Designing a nanobody against acyl carrier protein

The target was an acyl carrier protein from the Bacteroidota/Chlorobiota group. Its binding site spanned helices and loops, with hydrophobic side chains set among acidic ones.

Target sequence: MSTIINRDSLLELLSTRLQLLEIEKGDVDTEQSLFEQGILDSLSFLEFAVEIEGKYDIELDFSELEPTEFNSIEKLSKIIENAN

Starting nanobody sequence: DVQLVESGGGLVQPGGSLRLSCAASGRGFREAVMGWFRQAPGKAREFVVAINGDGETVDAVSLEGRFTISRDNAKNTVYLQINSLRPEDTAVYYCASLLPERYEEVGEPVLLIYWGQGTLVTVSS

Structure prediction before any mutation:
């Protein structure tokens, strides 16, 4: 339940970037890497992470960041769910 | 390999300014997103500011624009200008290089973060 709400919220945060890339929200694979899908690069990942910290009032621990920990909508949804 | 060496840390008074440098060696500097992170004692390492090869930047909103990154591609060096220093800026500051990599055994790109050793900034009256 809450993971579904967070997933939709995260897709909304990406909406401006998805529009620029001409990608529909419904075409985003929520379990696949956002880097593999071409949705995020290194800089936009950092920008997205900052937006997530602000929106959900959480602190992401970059010292333990591995590519697979933050690379999909579902993984980010789980992190947000566990922090709240 | 990527090697990053920070310098310029030290003791400064509140309200002061400091410039940190990060000399990079190895591959991929011009393609990398270069960034600065910091870690205060007992806290998570937090993002400060980053810059890509085209000069676009992202900074942490909470830092209120007091932190400015720049890069010198001829010297493979990035800089962090810190203004209006506050005691809460006391931390070890780390240079980072963010490179997308492809490992043949994985077959898909991953994001790797290469870290420097850090330089200590202490803000104290």
């Amino acid at each position: 339940m809450s993971t579904i709400i967070n997933r939709d919220s995260l897709l909304e945060l990406l909406s401006t970037r998805l529009q620029l890339l001409e990608i529909e929200k419904g075409d985003v694979d929520t379990e696949q890497s956002l880097f593999e899908q071409g949705i995020l690069d290194s800089l936009s990942f950092l920008e997205f992470a900052v937006e997530i910290e602000g929106k959900y009032d959480i602190e992401l621990d970059f010292s333990e960041l591995e590519p697979t920990e933050f690379n999909s909508i579902e993984k980010l949804s789980k992190i947000i769910e566990n922090a709240n | 390999d990527v090697q990053l060496v920070e310098s310029g840390g030290g003791l400064v008074q509140p309200g002061g300014s400091l410039r940190l440098s990060c000399a990079a060696s190895g591959r991929g500097f011009r393609e990398a997103v270069m960034g600065w992170f910091r870690q205060a004692p007992g806290k998570a390492r937090e993002f400060v500011v980053a810059i890509n090869g085209d000069g676009e930047t992202v900074d942490a909103v909470s830092l209120e624009g007091r932190f400015t990154i720049s890069r010198d591609n001829a010297k493979n060096t990035v800089y962090l200008q810190i203004n209006s220093l506050r005691p809460e800026d006391t931390a070890v500051y780390y240079c980072a290089s963010l490179l997308p990599e492809r490992y043949e055994e994985v077959g898909e790109p991953v994001l790797l973060i290469y870290w420097g050793q850090g330089t200590l900034v202490t803000v104290s009256s």

Every structure and binding outcome described here was predicted by computer, not measured. Residues are numbered sequentially along each chain, without an antibody numbering scheme.

At the start, binder residues V33, F47, N52, V58 and L98 covered the target helix bearing S42, L43, L46, E47 and V50. Binder L111 lay against target F35, S42 and F45, while the framework reached target E59, F62 and S63. Each design was made from the best so far, the incumbent, and its changes were carried forward only if it took that place.

1. The changes were A50D/E108P, and the predicted hold on the target was far looser. In the starting binder, A50 of CDR2 grazed target L43 and L46, and E108 of CDR3 lay against the like-charged target E36. The variant could not be placed reliably. A carboxylate beside two leucines may have been costly, or proline may have distorted the loop, but the effects could not be separated.

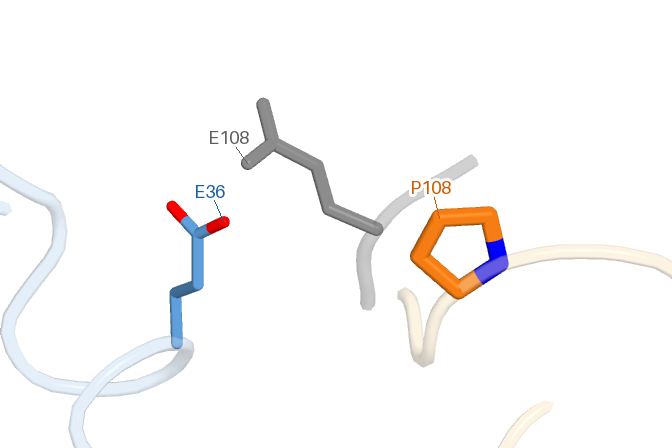
E108P near target E36, with the variant laid onto the earlier pose; the old side chain is gray, the new one orange and target residues blue. Here and below, any dashes link polar atoms that lie close in one sampled model; the text goes by what most predictions agree on, which may be fewer bonds.

2. The predicted affinity of the E56D variant came out about even with the incumbent's. This CDR2 residue only brushed target L43, whether as glutamate or as the shorter aspartate, so there was probably little packing to lose.

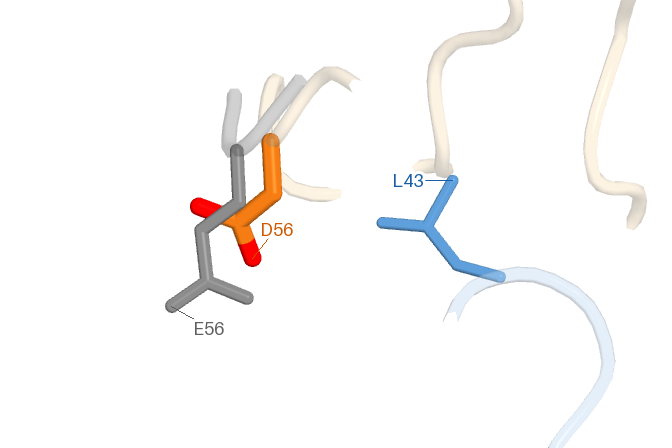
E56D beside target L43.

3. The binder with V33Y was predicted to underperform the incumbent by a wide margin. V33 in CDR1 had rested against target S42 and L43, and with tyrosine no dependable binding arrangement emerged. The large phenolic ring probably could not fit where the compact valine had.

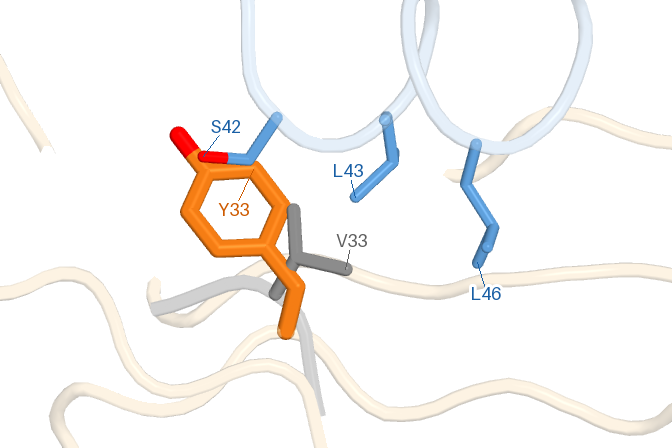
V33Y with target S42, L43 and L46.

4. Once N52D was introduced, the modelled binder became neither appreciably tighter nor weaker. Aspartate at this CDR2 position leaned on target L43 as asparagine had. The two have similar shapes, and the added charge appeared to be tolerated.

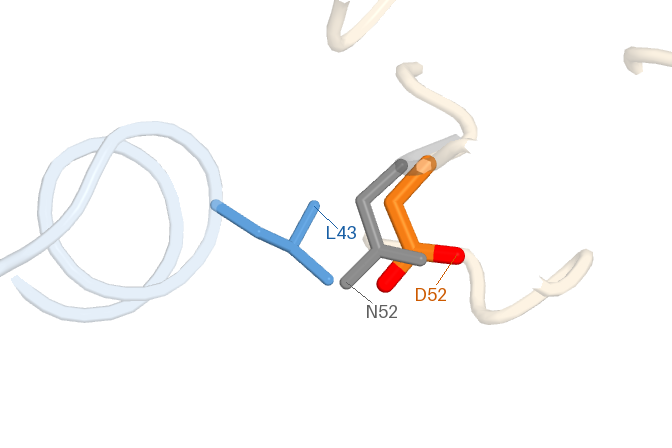
N52D beside target L43.

5. With N52E installed, the design was predicted to be a roughly equivalent binder. Glutamate kept the contact with target L43 but brought its charge near target D41. Elsewhere, binder R45 gained a backbone hydrogen bond to target D61, and binder E56 settled against L43. These gains may have offset the repulsion.

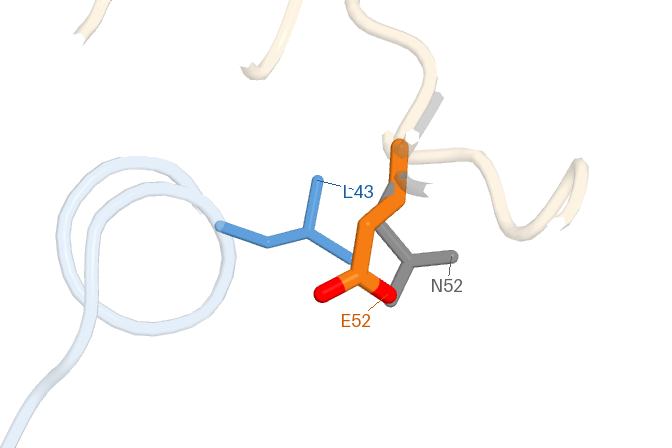
N52E beside target L43.

6. Given A50S, binding was expected to be diminished. Alanine had made glancing contact with target L43 and L46, whereas the serine variant had no trustworthy placement. Serine adds only a hydroxyl, which suggested that a polar group was poorly accommodated beside these leucines, whose side chains offer no hydrogen bonds.

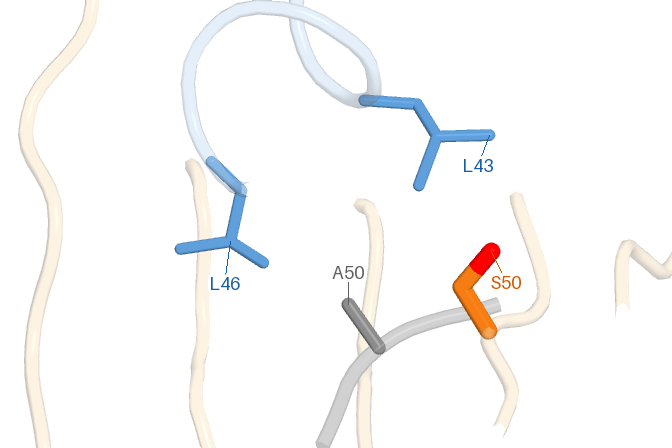
A50S with target L43 and L46.

7. The changes were A50G/N52H, and the computed hold was essentially unaltered. Glycine just reached target L43, and histidine skimmed D41 and L43. The binder shifted: its F37 and R45 met target V50, its F47 moved from target L46 and V50 to E47, and its V33 left target S42. New contacts apparently balanced lost ones, and the starting design remained the incumbent.

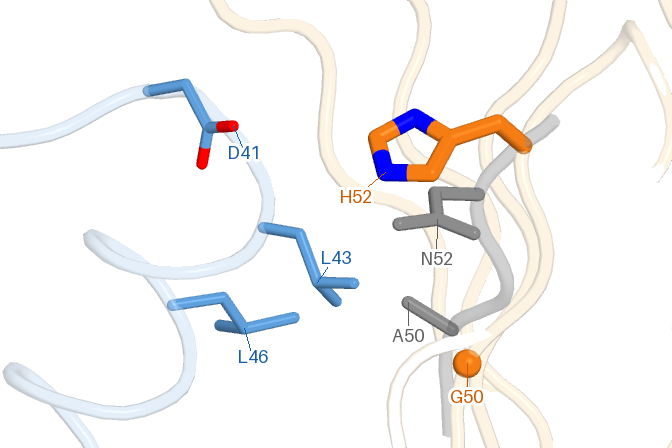
A50G/N52H with target D41, L43 and L46.

8. The predicted affinity of the L112N variant came out ahead, making it the new incumbent. Neither leucine nor asparagine at this CDR3 position touched the target consistently, so direct contacts did not explain the gain. Binder R45 acquired a backbone hydrogen bond to target D61, but that bond had also appeared in design 5 without a net benefit.

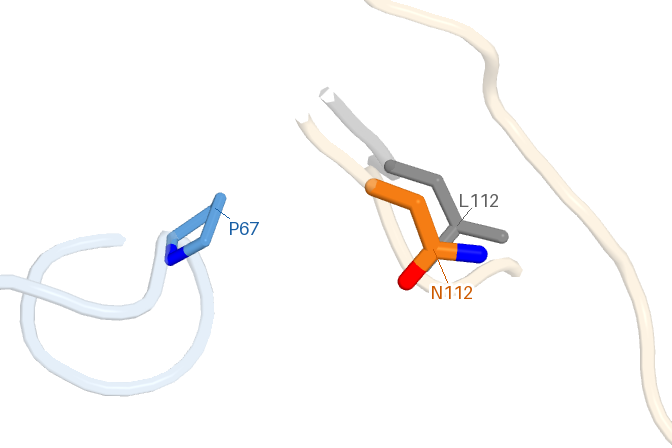
L112N shown with target P67.

9. The binder with V58R/V110N fell far short of the incumbent in predicted binding. V58 in CDR2 had packed against target L43 and E47, and V110 in CDR3 had grazed target T68. No credible complex emerged for the variant. Both changes replaced a small hydrophobic residue with a polar one, and either could have been responsible. Any attraction between arginine and E47 was evidently insufficient to compensate.

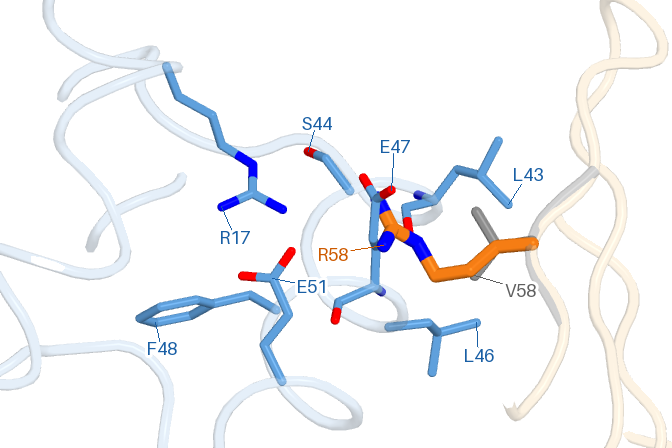
V58R laid onto the earlier pose, with target residues including L43, L46, E47 and E51.

10. Once A50V/P100A was introduced, the design became a weaker binder in the model. Valine pressed on target L46, and in CDR3 alanine reached target F35 where proline had only brushed S42. However, binder L111 lost its own contact with F35. That loss, or crowding at position 50, may have outweighed the new packing.

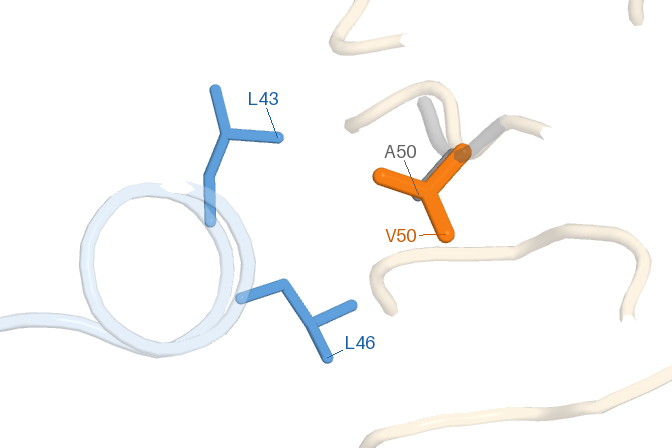
A50V with target L43 and L46.

11. With N52S/P109L installed, the design was predicted to be a far superior binder and became the incumbent. Serine loosened the contact with target L43. In CDR3, P109 had scarcely reached target E36, whereas leucine packed against F35 and E36 and made backbone hydrogen bonds to S33 and E36. Binder R102 also formed a salt bridge with E36, binder Y103 met target T68, and binder L98 gained a backbone hydrogen bond to target S42. Replacing proline frees a backbone NH and relaxes the chain, which plausibly let the loop seat better, although neither change was tested alone.

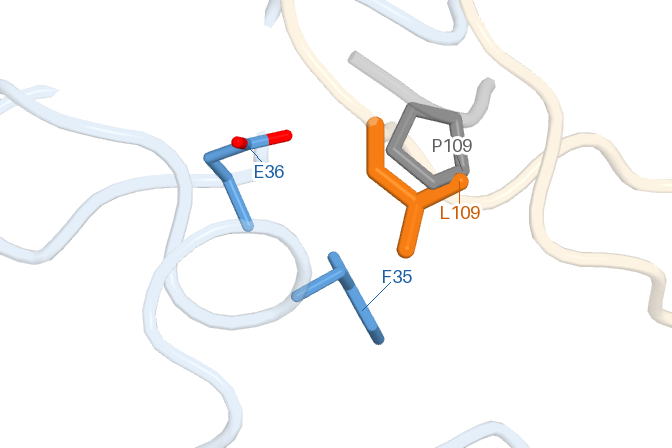
P109L with target F35 and E36.

12. Given L109V, expected binding was about the same. Valine preserved the backbone hydrogen bonds to target S33 and E36 and the packing against F35 and E36. A smaller aliphatic side chain seemed sufficient, but leucine stayed in the incumbent.

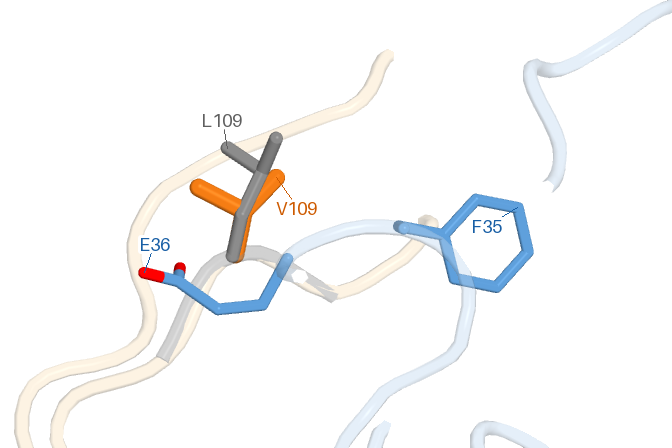
L109V with target F35 and E36.

13. The change was L109F, and the predicted hold was looser. Phenylalanine made the same contacts as leucine with target S33, F35 and E36, so these did not explain the decline. Its rigid ring may have fitted less comfortably than either aliphatic side chain.

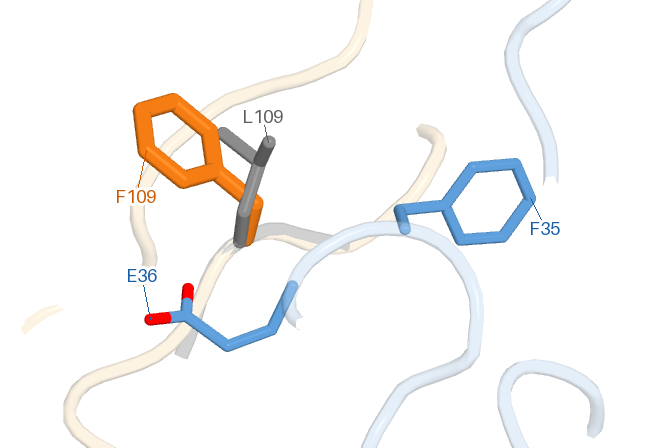
L109F with target F35 and E36.

14. The computed affinity of the A50M variant came out far behind the incumbent's. Methionine packed against target L43 and L46, which alanine had only grazed, and binder E56 also met L43. Yet binder V33 lost L43, and binder F47 lost target F62. The longer side chain probably made room for itself at the expense of the surrounding interface.

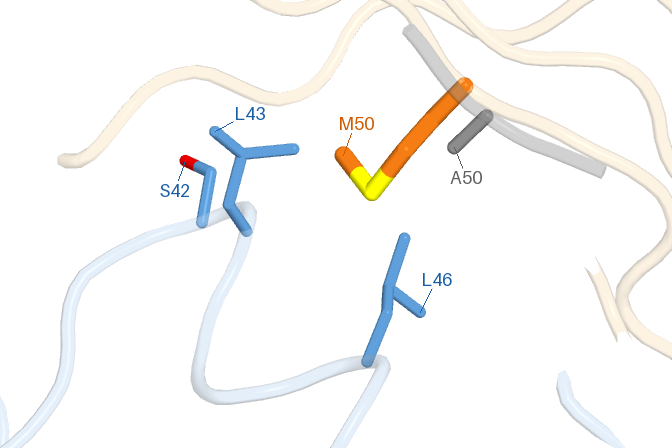
A50M with target S42, L43 and L46.

15. The binder with P100V was predicted to outbind the incumbent and replaced it. Where proline had skimmed target S42, valine packed against F35 and D41, its branched side chain probably filling that space better. Binder I113 and W115 gained contacts with target F62 and S63, respectively. In exchange, F62 lost its packing with binder F37 and F47 and its backbone hydrogen bond with binder R45.

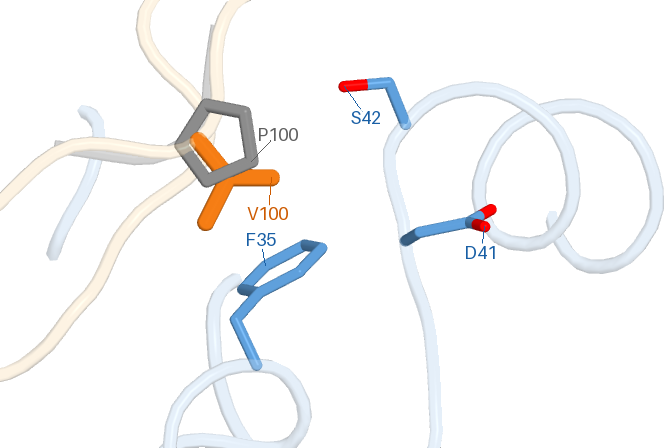
P100V with target F35, D41 and S42.

16. Once L98F was introduced, the modelled binder became neither clearly tighter nor weaker. Phenylalanine at this CDR3 position still rested on target L46, but the backbone hydrogen bond to S42 disappeared, as did the contact of binder V100 with target D41. The larger hydrophobic surface may have compensated.

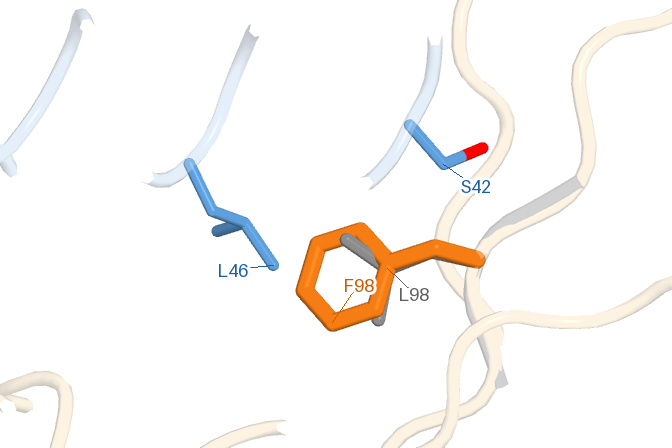
L98F with target S42 and L46.

17. With I113L installed, the design was predicted to be an inferior binder. Isoleucine in CDR3 had packed against target F62, while leucine only brushed F62 and F70. Binder V110 lost target N71, and binder W115 lost target S63. The earlier framework contacts with F62 returned, and binder E46 no longer sat near the like-charged target E59, but this was not enough. The position of the side-chain branch appeared to matter.

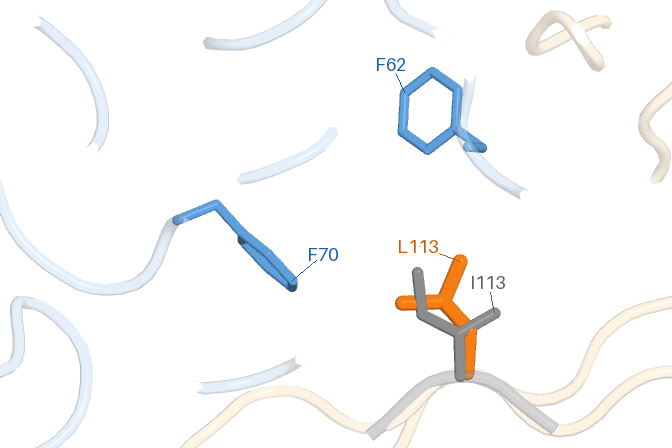
I113L with target F62 and F70.

18. Given E108H, binding was expected to be diminished. In the incumbent, glutamate lay against target Q32 and S33 and hydrogen-bonded to the S33 backbone. Histidine made only a hydrogen bond to Q32. Binder I113 and W115 lost target F62 and S63 as the framework regained F62. A carboxylate, a good acceptor for a backbone NH, probably suited this target loop better.

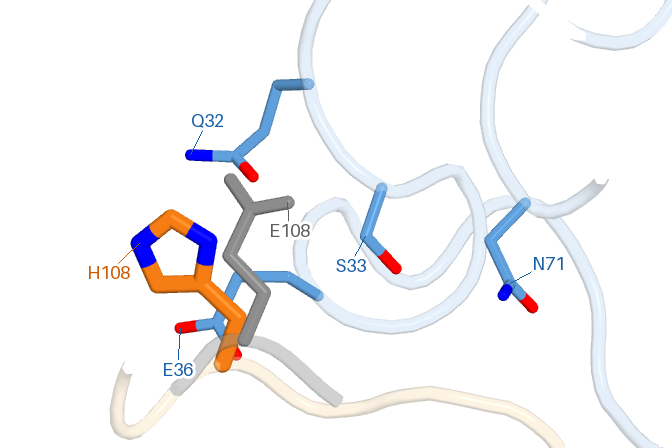
E108H with target Q32, S33, E36 and N71.

19. The change was V110G, and the modelled hold was looser. Valine had packed against target P67, T68 and N71, which glycine hardly reached. Binder V100 lost target D41, and binder E108 lost its bond to the target S33 backbone, although the framework contacts with F62 again returned. Glycine probably both removed useful packing and made CDR3 more flexible.

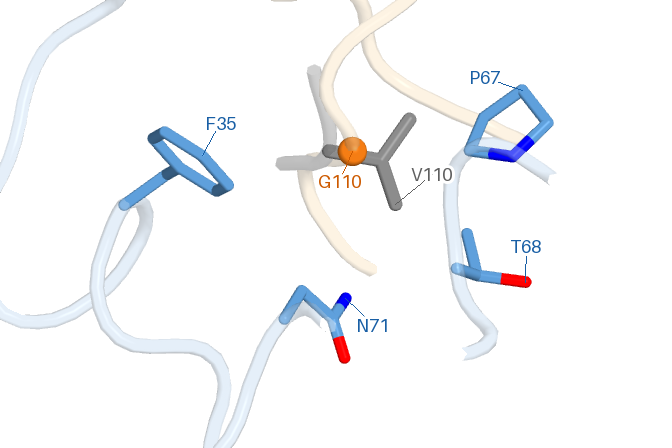
V110G with target F35, P67, T68 and N71.

The best design overall was design 15, which carried N52S/P100V/P109L/L112N and was predicted to bind far better than the starting nanobody, with a confidently modelled interface.

Final sequence: DVQLVESGGGLVQPGGSLRLSCAASGRGFREAVMGWFRQAPGKAREFVVAISGDGETVDAVSLEGRFTISRDNAKNTVYLQINSLRPEDTAVYYCASLLVERYEEVGELVLNIYWGQGTLVTVSS

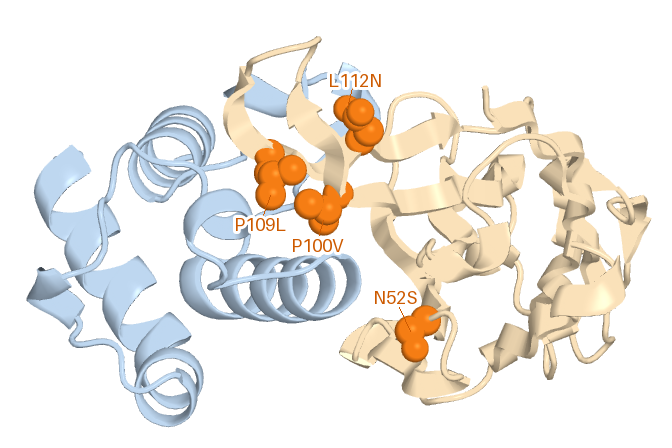
The final complex, with the target pale blue, the binder pale orange and side chains that differ from the start as orange spheres.

The predictions favored a binder whose CDR3 lay closely along the target, using mainly aliphatic side chains. These were valine at 100 and leucine or valine at 109, joining L111 around target F35; valine at 110 against target P67, T68 and N71; and isoleucine at 113 against target F62. Polar contacts complemented this packing: binder E108 bonded to target S33, binder R102 paired with target E36, and position 109 made backbone hydrogen bonds to both. Asparagine was preferred to leucine at binder position 112, for reasons that remained unclear.

Over the target helix bearing L43 and L46, the favored binder kept V33, F47, A50 and V58, accepted leucine or phenylalanine at 98, and tolerated several polar residues at 52. The predictions argued against a large ring at 33 or 109, added bulk or polarity at 50, histidine at 108, glycine at 110, leucine at 113 and, less certainly, proline at 109.